The target was a BAR domain-containing protein from Neoptera. Its site combined exposed aromatic side chains, a hydrophobic loop and charged helical surfaces.

Target sequence: MGKHDMKRGISQRSSDAGESPKHYASTNLVGKFTQSVRRIVQDVKDEGSPSGMSREELLETNERLRAVRIRLEESYDTAKKALVNLMNKYGDSKSQRNIFNRYPMLKLMIKDVIRLETQYWTLVEIPKQEKLETVPAFVLRACSIMEKSQKSGDGVKTSAKLAEEAVERRERMERLETMTTAQIEQENTQMINDLYRLLKKYTGLRNLIRELKSEYGNSKIYPIFPRYTMLKDMIKDIMHDPDYMEVCHEVDN

Starting minibinder, 87 residues: METPEERREDRREAREIYRAFERRVRRSDVPEGVKRRILRKLRAALRAAERPSSRRRRYRALPEALLAVRELGSPALYREFRGLYGE

Here is the predicted structure of the unmutated complex.
Amino acid sequence: MGKHDMKRGISQRSSDAGESPKHYASTNLVGKFTQSVRRIVQDVKDEGSPSGMSREELLETNERLRAVRIRLEESYDTAKKALVNLMNKYGDSKSQRNIFNRYPMLKLMIKDVIRLETQYWTLVEIPKQEKLETVPAFVLRACSIMEKSQKSGDGVKTSAKLAEEAVERRERMERLETMTTAQIEQENTQMINDLYRLLKKYTGLRNLIRELKSEYGNSKIYPIFPRYTMLKDMIKDIMHDPDYMEVCHEVDN
Amino acid sequence: METPEERREDRREAREIYRAFERRVRRSDVPEGVKRRILRKLRAALRAAERPSSRRRRYRALPEALLAVRELGSPALYREFRGLYGE
């Protein structure tokens, strides 16, 4: 017990609690065993993590990672839907009998996708991972960028959506309260790895949209005559790109 | 990369473009010998544009041929070609 257990914030001794044999012939010993197990679980929850972060810091990180994941999922879904819609409209354009009417169709379709690239709140640009940057460091840096780029306007939510979020938040907080500090750190590590994979998928699609904007601008250097072919090639380059093809397996078109 | 079906579609589109140019050339008042030379240049350019030796060549073949057509024909015929693209 000692004075250091409660007042120093560090439990440097989790000594032999529960290691002594129990005398089951006594009802008091069964009660003491049950209480000893509860204390051991509580002590583990109160100890700092292997990383040295406090429980409060880990909980703050957990909430931060979750909030960024939600926004990144929305951005990824937006980019995914824009490119899938582009491919669907490209397929539709082939029904146009007059081939010269196809160029204006492709132009409008591409401009619709490009508009997303210029809308700051829609498709946040995440810088590349630096050469010696660890996965956790990169993900946390990306989180900071996402947080600073927050956009109002699209954040207007229905009362039904707000109620759903409140229920989810409450359930999450209740679950986290039952977890040890080490368990929260493990969940944060898993969330970081999951975010890393999502960041890679999102960045792949975001880069395709950025390249589309650049190539569309470059097409204007040419006379009108090759522009239809150029726009078609740009769309087909996306269609065959591995980052887009991976999306096709995720989306029920 | 490109599928065989996509390559066949590209050839059909090139032929549709050529036919539209051909109609404009035939309706023009350019001499018949000049019409035949123009159509030969356009056909070669459209075939070259569908052969992807490089992306740059793919995009320059038709503009280069049309500049040559402008010199052989008239500025009016060149404007008619632009008119097909809504210019």

Binder helix 1 faced target I99, F100 and several basic residues, while helices 3 and 4 met the target's Y222–F225 loop. All structures and outcomes were computed rather than measured, with variants ranked by a predicted interface score. Each design was made from the parent sequence, meaning the best one up to that point.

## Design 1: L66D

L66D replaced a helix 3 leucine that rested against target F225. It was predicted to strengthen binding and was carried forward. The aspartate touched target P223 and F225 and hydrogen-bonded to the backbone of I224 and F225, suggesting that this hydrophobic loop offered amide groups for a carboxylate to grip.

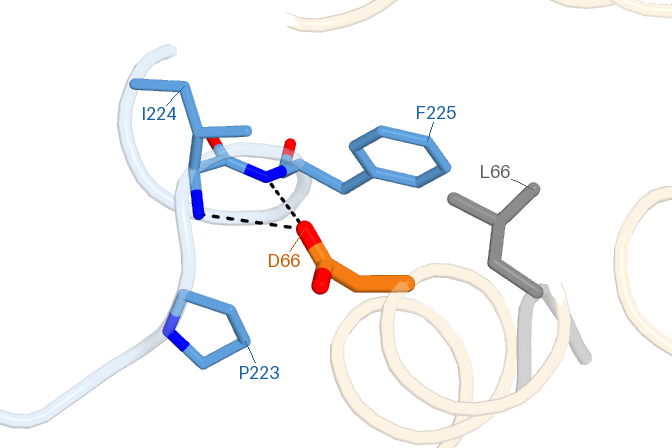
L66D beside target P223, I224 and F225, with the old side chain gray, the new one orange and target residues blue. Each close-up shows one of several predicted models, with close polar atoms joined by dashes; a bond that most other predictions lack is treated as absent in the text.

## Design 2: A20L and Y59N

A20L altered a helix 1 contact with target F100, and Y59N replaced a helix 3 tyrosine that touched target M230 and hydrogen-bonded to D233. The pair came out behind in the prediction. L20 still met F100, but N59 made no stable contact, so losing the tyrosine's reach was the likelier cause.

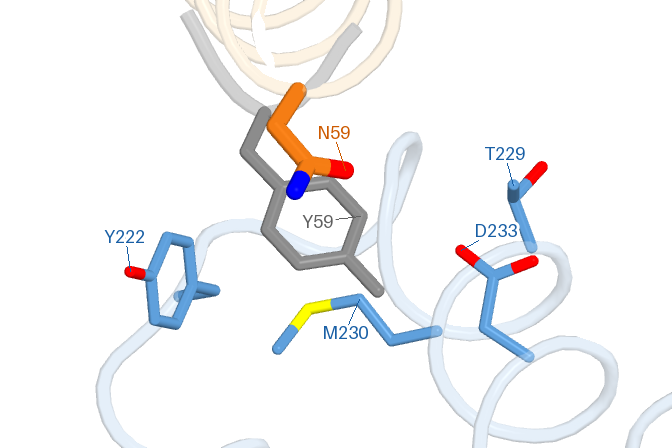
Y59N with target Y222, T229, M230 and D233.

## Design 3: M1V

M1V changed the binder's first residue, which only grazed target H240. It was predicted to be tolerated but was not kept. Valine was equally peripheral.

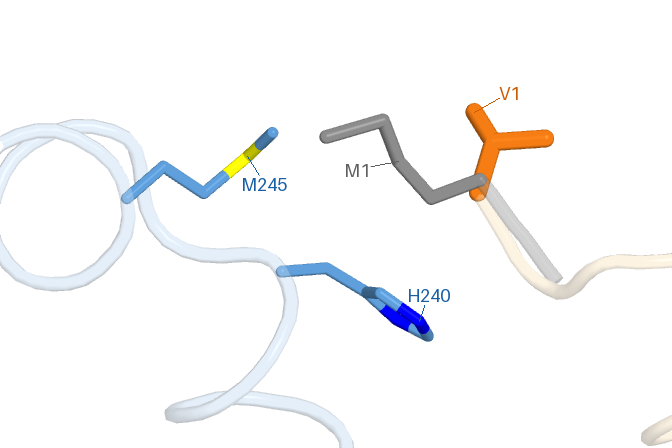
M1V near target H240 and M245.

## Design 4: D10Y

D10Y replaced a helix 1 aspartate that formed salt bridges with target K232 and K236. It was predicted to be severely damaging. The binder could no longer be placed reliably, probably because a bulky neutral ring could not stand in for the charge pairing with these lysines.

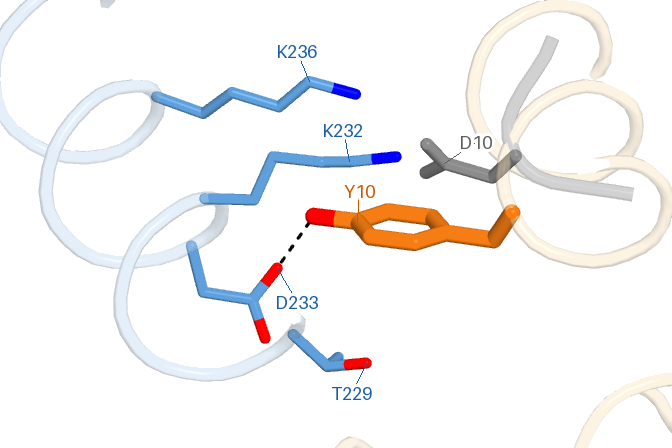
D10Y with target T229, K232, D233 and K236.

## Design 5: E9R and L84E

E9R reversed a helix 1 charge paired with target K94, while L84E replaced a helix 4 leucine lying against target F100. The design came out far behind in the prediction, with no dependable bound arrangement. Repulsion from K94, a charge beside F100, or both could have been responsible.

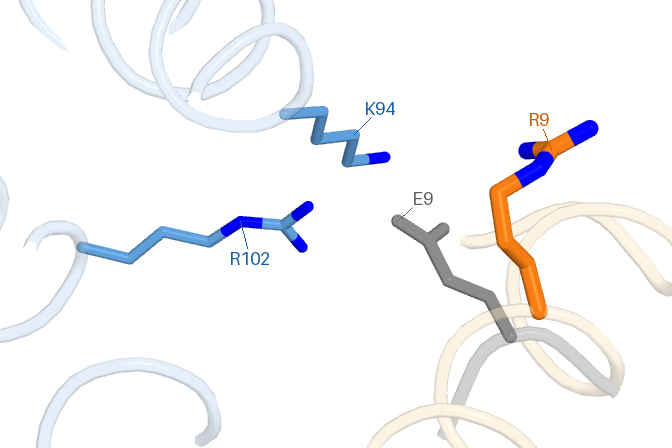
E9R laid onto the parent's pose, with target K94 and R102.

## Design 6: R55A

R55A truncated a helix 3 arginine that formed salt bridges with target D233 and D237. It was predicted to weaken binding greatly. Alanine had no lasting contact with the target, implying that this acidic patch favored a long, positively charged partner.

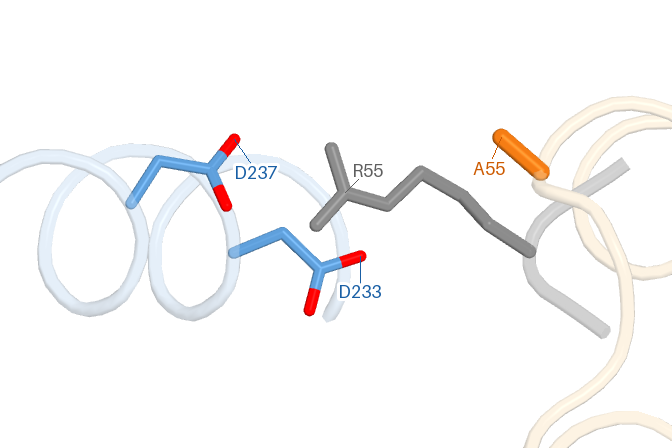
R55A opposite target D233 and D237.

## Design 7: L84V

L84V shortened the helix 4 side chain that touched target F100. It was predicted to be highly damaging and left the binder's placement uncertain. Because valine is also hydrophobic, leucine's reach and shape, or its greater helix propensity, probably mattered.

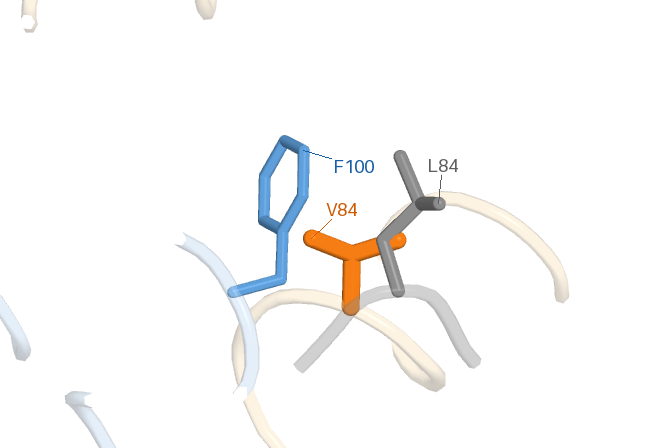
L84V laid onto the parent's pose, with target F100.

## Design 8: E6N and A65M

E6N replaced a helix 1 glutamate hydrogen-bonded to target H240, and A65M enlarged a helix 3 alanine next to target F225. Together they were predicted to weaken binding sharply, and no reliable complex emerged. Methionine may have crowded F225, or asparagine may have fallen short of H240.

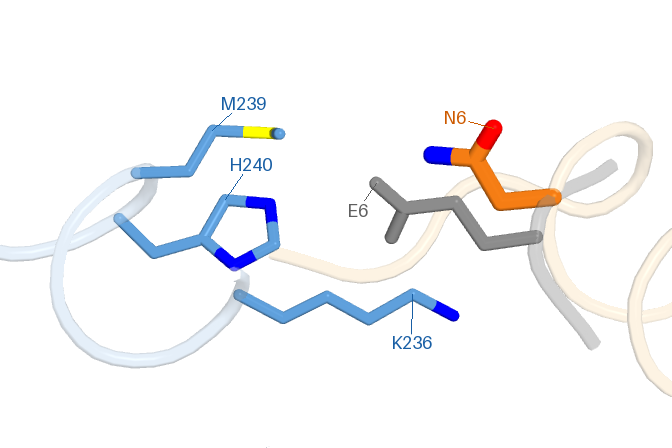
E6N with target K236, M239 and H240.

## Design 9: D66E and F81L

D66E lengthened the carboxylate side chain bonded to the target loop's backbone, and F81L replaced a helix 4 ring touching target F225. The pair was predicted to be advantageous, and both entered the parent sequence. E66 retained the hydrogen bonds and, like binder R82, gained packing against target I224, while L81 still met F225. The fit around the loop may have improved, although neither substitution was tested alone.

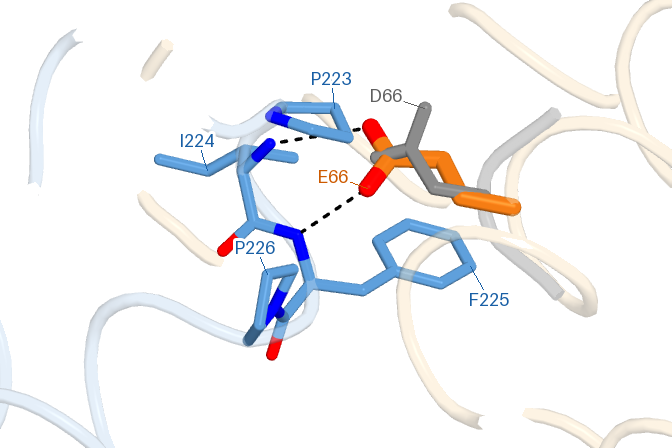
D66E with target P223, I224, F225 and P226.

## Design 10: R82K and L84F

R82K and L84F changed helix 4 residues that contacted target I224 and F100, respectively. The design came out far behind in the prediction. K82 stayed on I224, and F84 reached target I99, F100 and Y228, but binder I17 and F21 lost contact with F100. The larger ring may have gained its contacts at the expense of helix 1, though R82K could also have contributed.

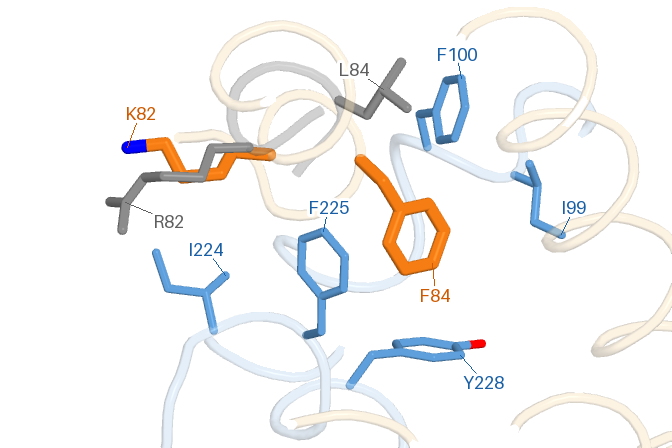
L84F and R82K with target I99, F100, I224, F225 and Y228.

## Design 11: E13W and V69E

E13W replaced a helix 1 glutamate that touched target I99, formed salt bridges with R102 and K232, and hydrogen-bonded to Y228. V69E changed a helix 3 valine that brushed target F225. The design was far inferior by the score. The binder shifted to a different pose, with W13 against target F100, Y103, P104, I224 and Y228, and E69 lacking a steady partner. Loss of the polar network around E13 was a plausible cause.

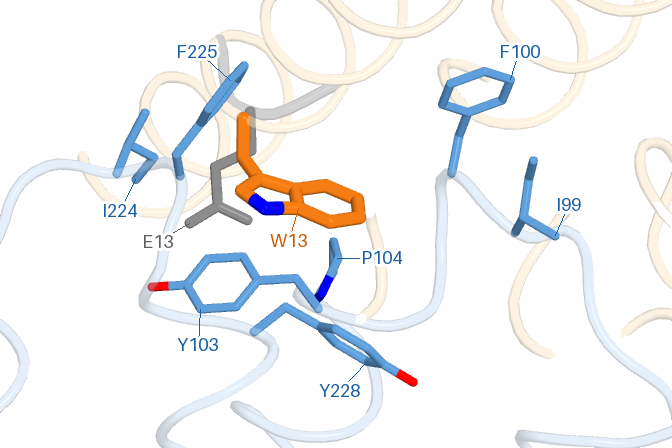
E13W, with the old binder laid onto the new pose, near target F100, Y103, P104, I224 and Y228.

## Design 12: L62K and P63I

In helix 3, L62K replaced a leucine touching target P226, and P63I a proline touching target Y222, P223 and P226. The pair came out ahead in the prediction and was carried forward. K62 lay against F225 and P226, while I63 kept the proline's partners. Removing a proline may have steadied the helix, and lysine's aliphatic stem can pack against rings, but these effects were not separated.

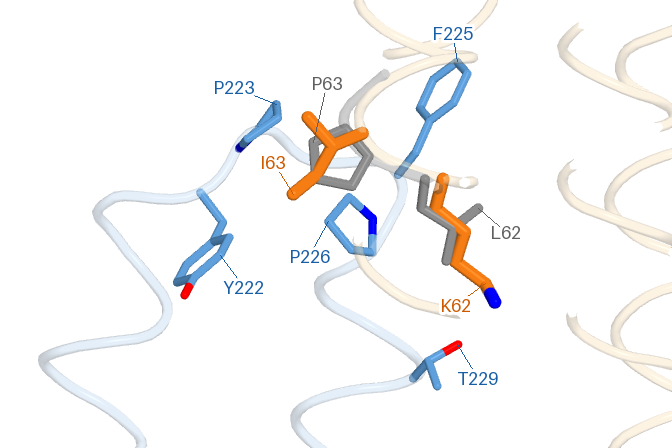
P63I and L62K with target Y222, P223, F225, P226 and T229.

## Design 13: Y18M and R55Y

Y18M changed a helix 1 tyrosine at the fringe of target F225, and R55Y replaced the arginine paired with target D233 and D237. The combination was predicted to weaken binding. M18 made no stable contact, whereas Y55 touched both aspartates and hydrogen-bonded to D237. A neutral tyrosine probably compensated only partly for the salt bridges, although Y18M may have shared the cost.

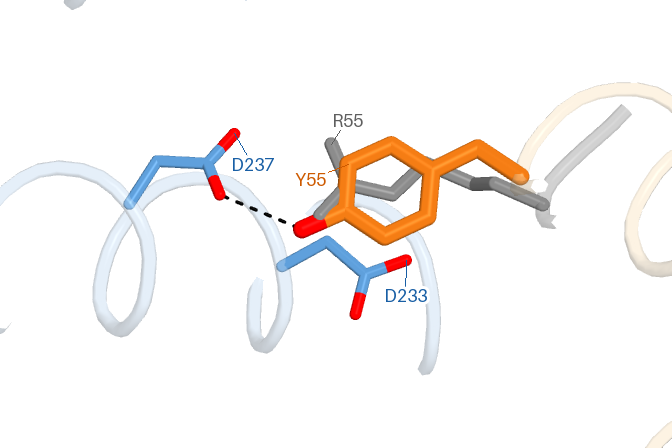
R55Y opposite target D233 and D237.

## Design 14: E16D

E16D shortened a helix 1 glutamate that leaned on target I99. It came out level in the prediction and was not adopted. Aspartate lost the contact, which therefore appeared dispensable.

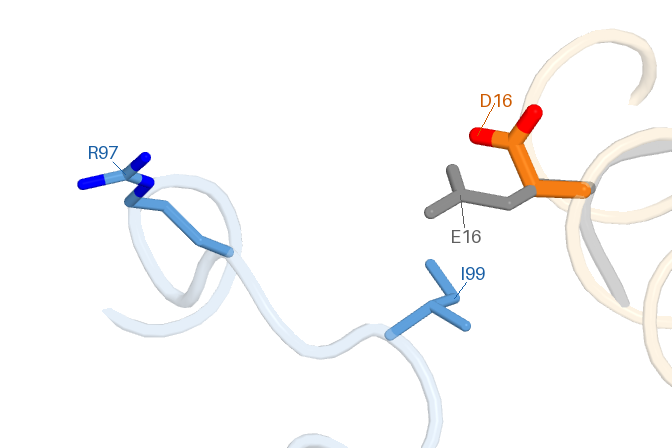
E16D near target R97 and I99.

## Design 15: E2Y

E2Y replaced a glutamate in the binder's N-terminal loop that paired with target K236. It was predicted to be tolerated, and the parent sequence stayed unchanged. Tyrosine hydrogen-bonded to target D233 and D237 and touched K236 and H240, perhaps offsetting the lost salt bridge.

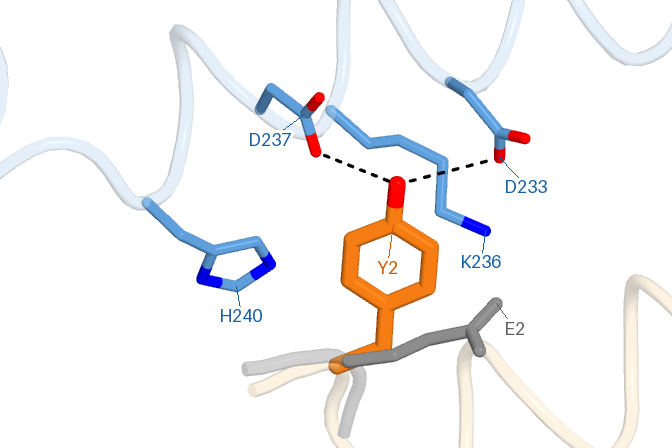
E2Y with target D233, K236, D237 and H240.

## Design 16: Y18D and I63L

Y18D replaced the tyrosine that grazed target F225, and I63L altered the branching of the side chain on target Y222, P223 and P226. The design was inferior by the score. D18 had no steady partner, and L63 retained only P223. Reduced loop coverage could explain the result, as could removal of the ring at binder position 18.

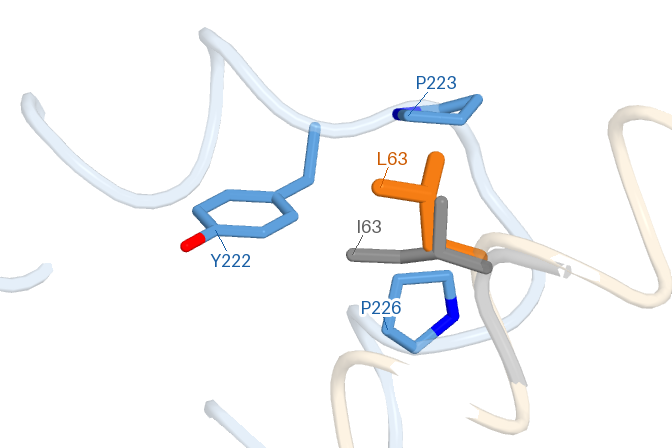
I63L with target Y222, P223 and P226.

## Design 17: Y59W and L84K

Y59W enlarged the helix 3 ring that met target M230 and D233, while L84K replaced the leucine on target F100. The pair was predicted to be damaging. W59 preserved both the packing and the hydrogen bond, and K84 still reached F100, so the contacts did not explain the decline.

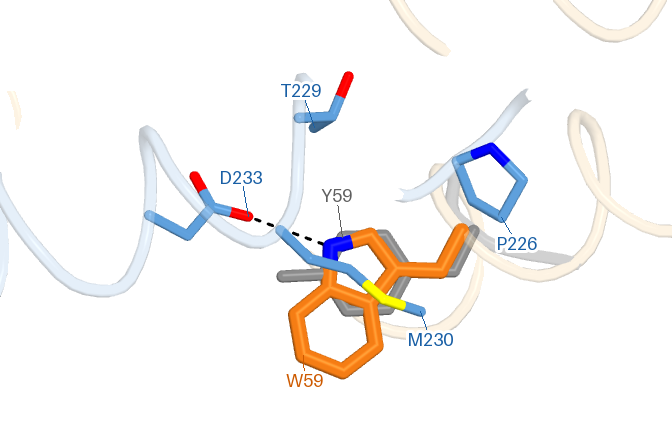
Y59W with target P226, T229, M230 and D233.

## Design 18: E87M

E87M changed the binder's last residue, which touched target Y103 and I224 and formed a salt bridge with K107. Predicted binding was about the same, and the substitution was not kept. Methionine retained only I224, suggesting that the other terminal contacts added little.

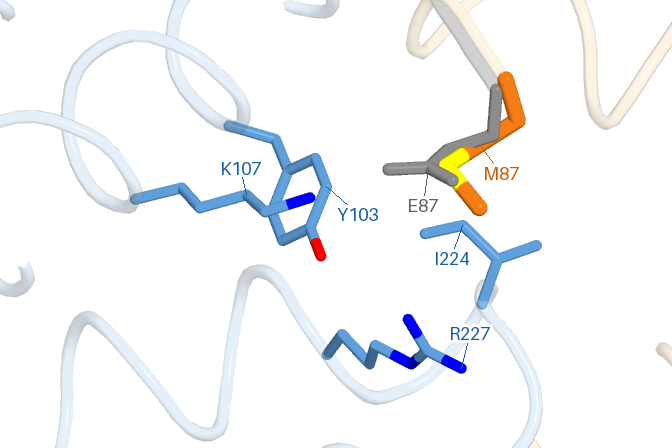
E87M with target Y103, K107, I224 and R227.

## Final design and site preferences

Design 12 was the best overall, carrying L62K, P63I, L66E and F81L relative to the start. It was far superior to the starting sequence by the score, and its interface was predicted with confidence.

Final sequence: METPEERREDRREAREIYRAFERRVRRSDVPEGVKRRILRKLRAALRAAERPSSRRRRYRAKIEAELAVRELGSPALYRELRGLYGE

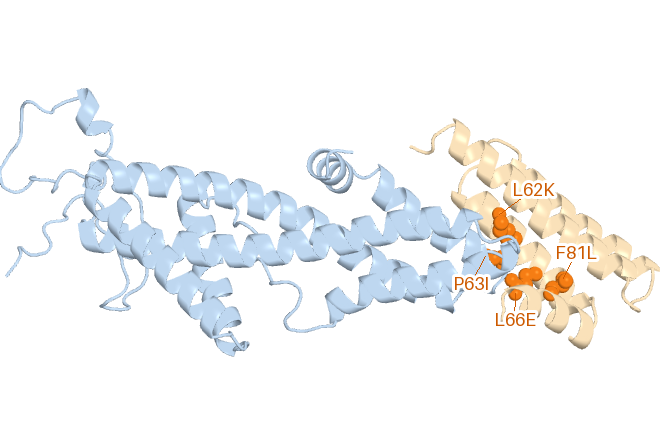
The final complex, with the target pale blue, the binder pale orange and side chains that differ from the start as orange spheres.

At the target's Y222–F225 loop, the predictions favored a carboxylate at binder position 66 to accept backbone hydrogen bonds, surrounded by aliphatic packing from K62, I63 and L81. At target F100, they favored leucine at binder position 84, alongside I17, A20 and F21. The charged surfaces called for complementary partners: binder D10 for target K232 and K236, and binder R55 for target D233 and D237. Paired substitutions gave less direct support for keeping binder E6, E9, E13, Y18, Y59 and the small A65.

The predictions disfavored removing the charge at binder position 10 or 55, and every design that replaced L84 fell behind, whether the new side chain was shorter, aromatic or charged. Binder positions 1, 2, 16 and 87 tolerated the substitutions tried and appeared to be the safest places for variation.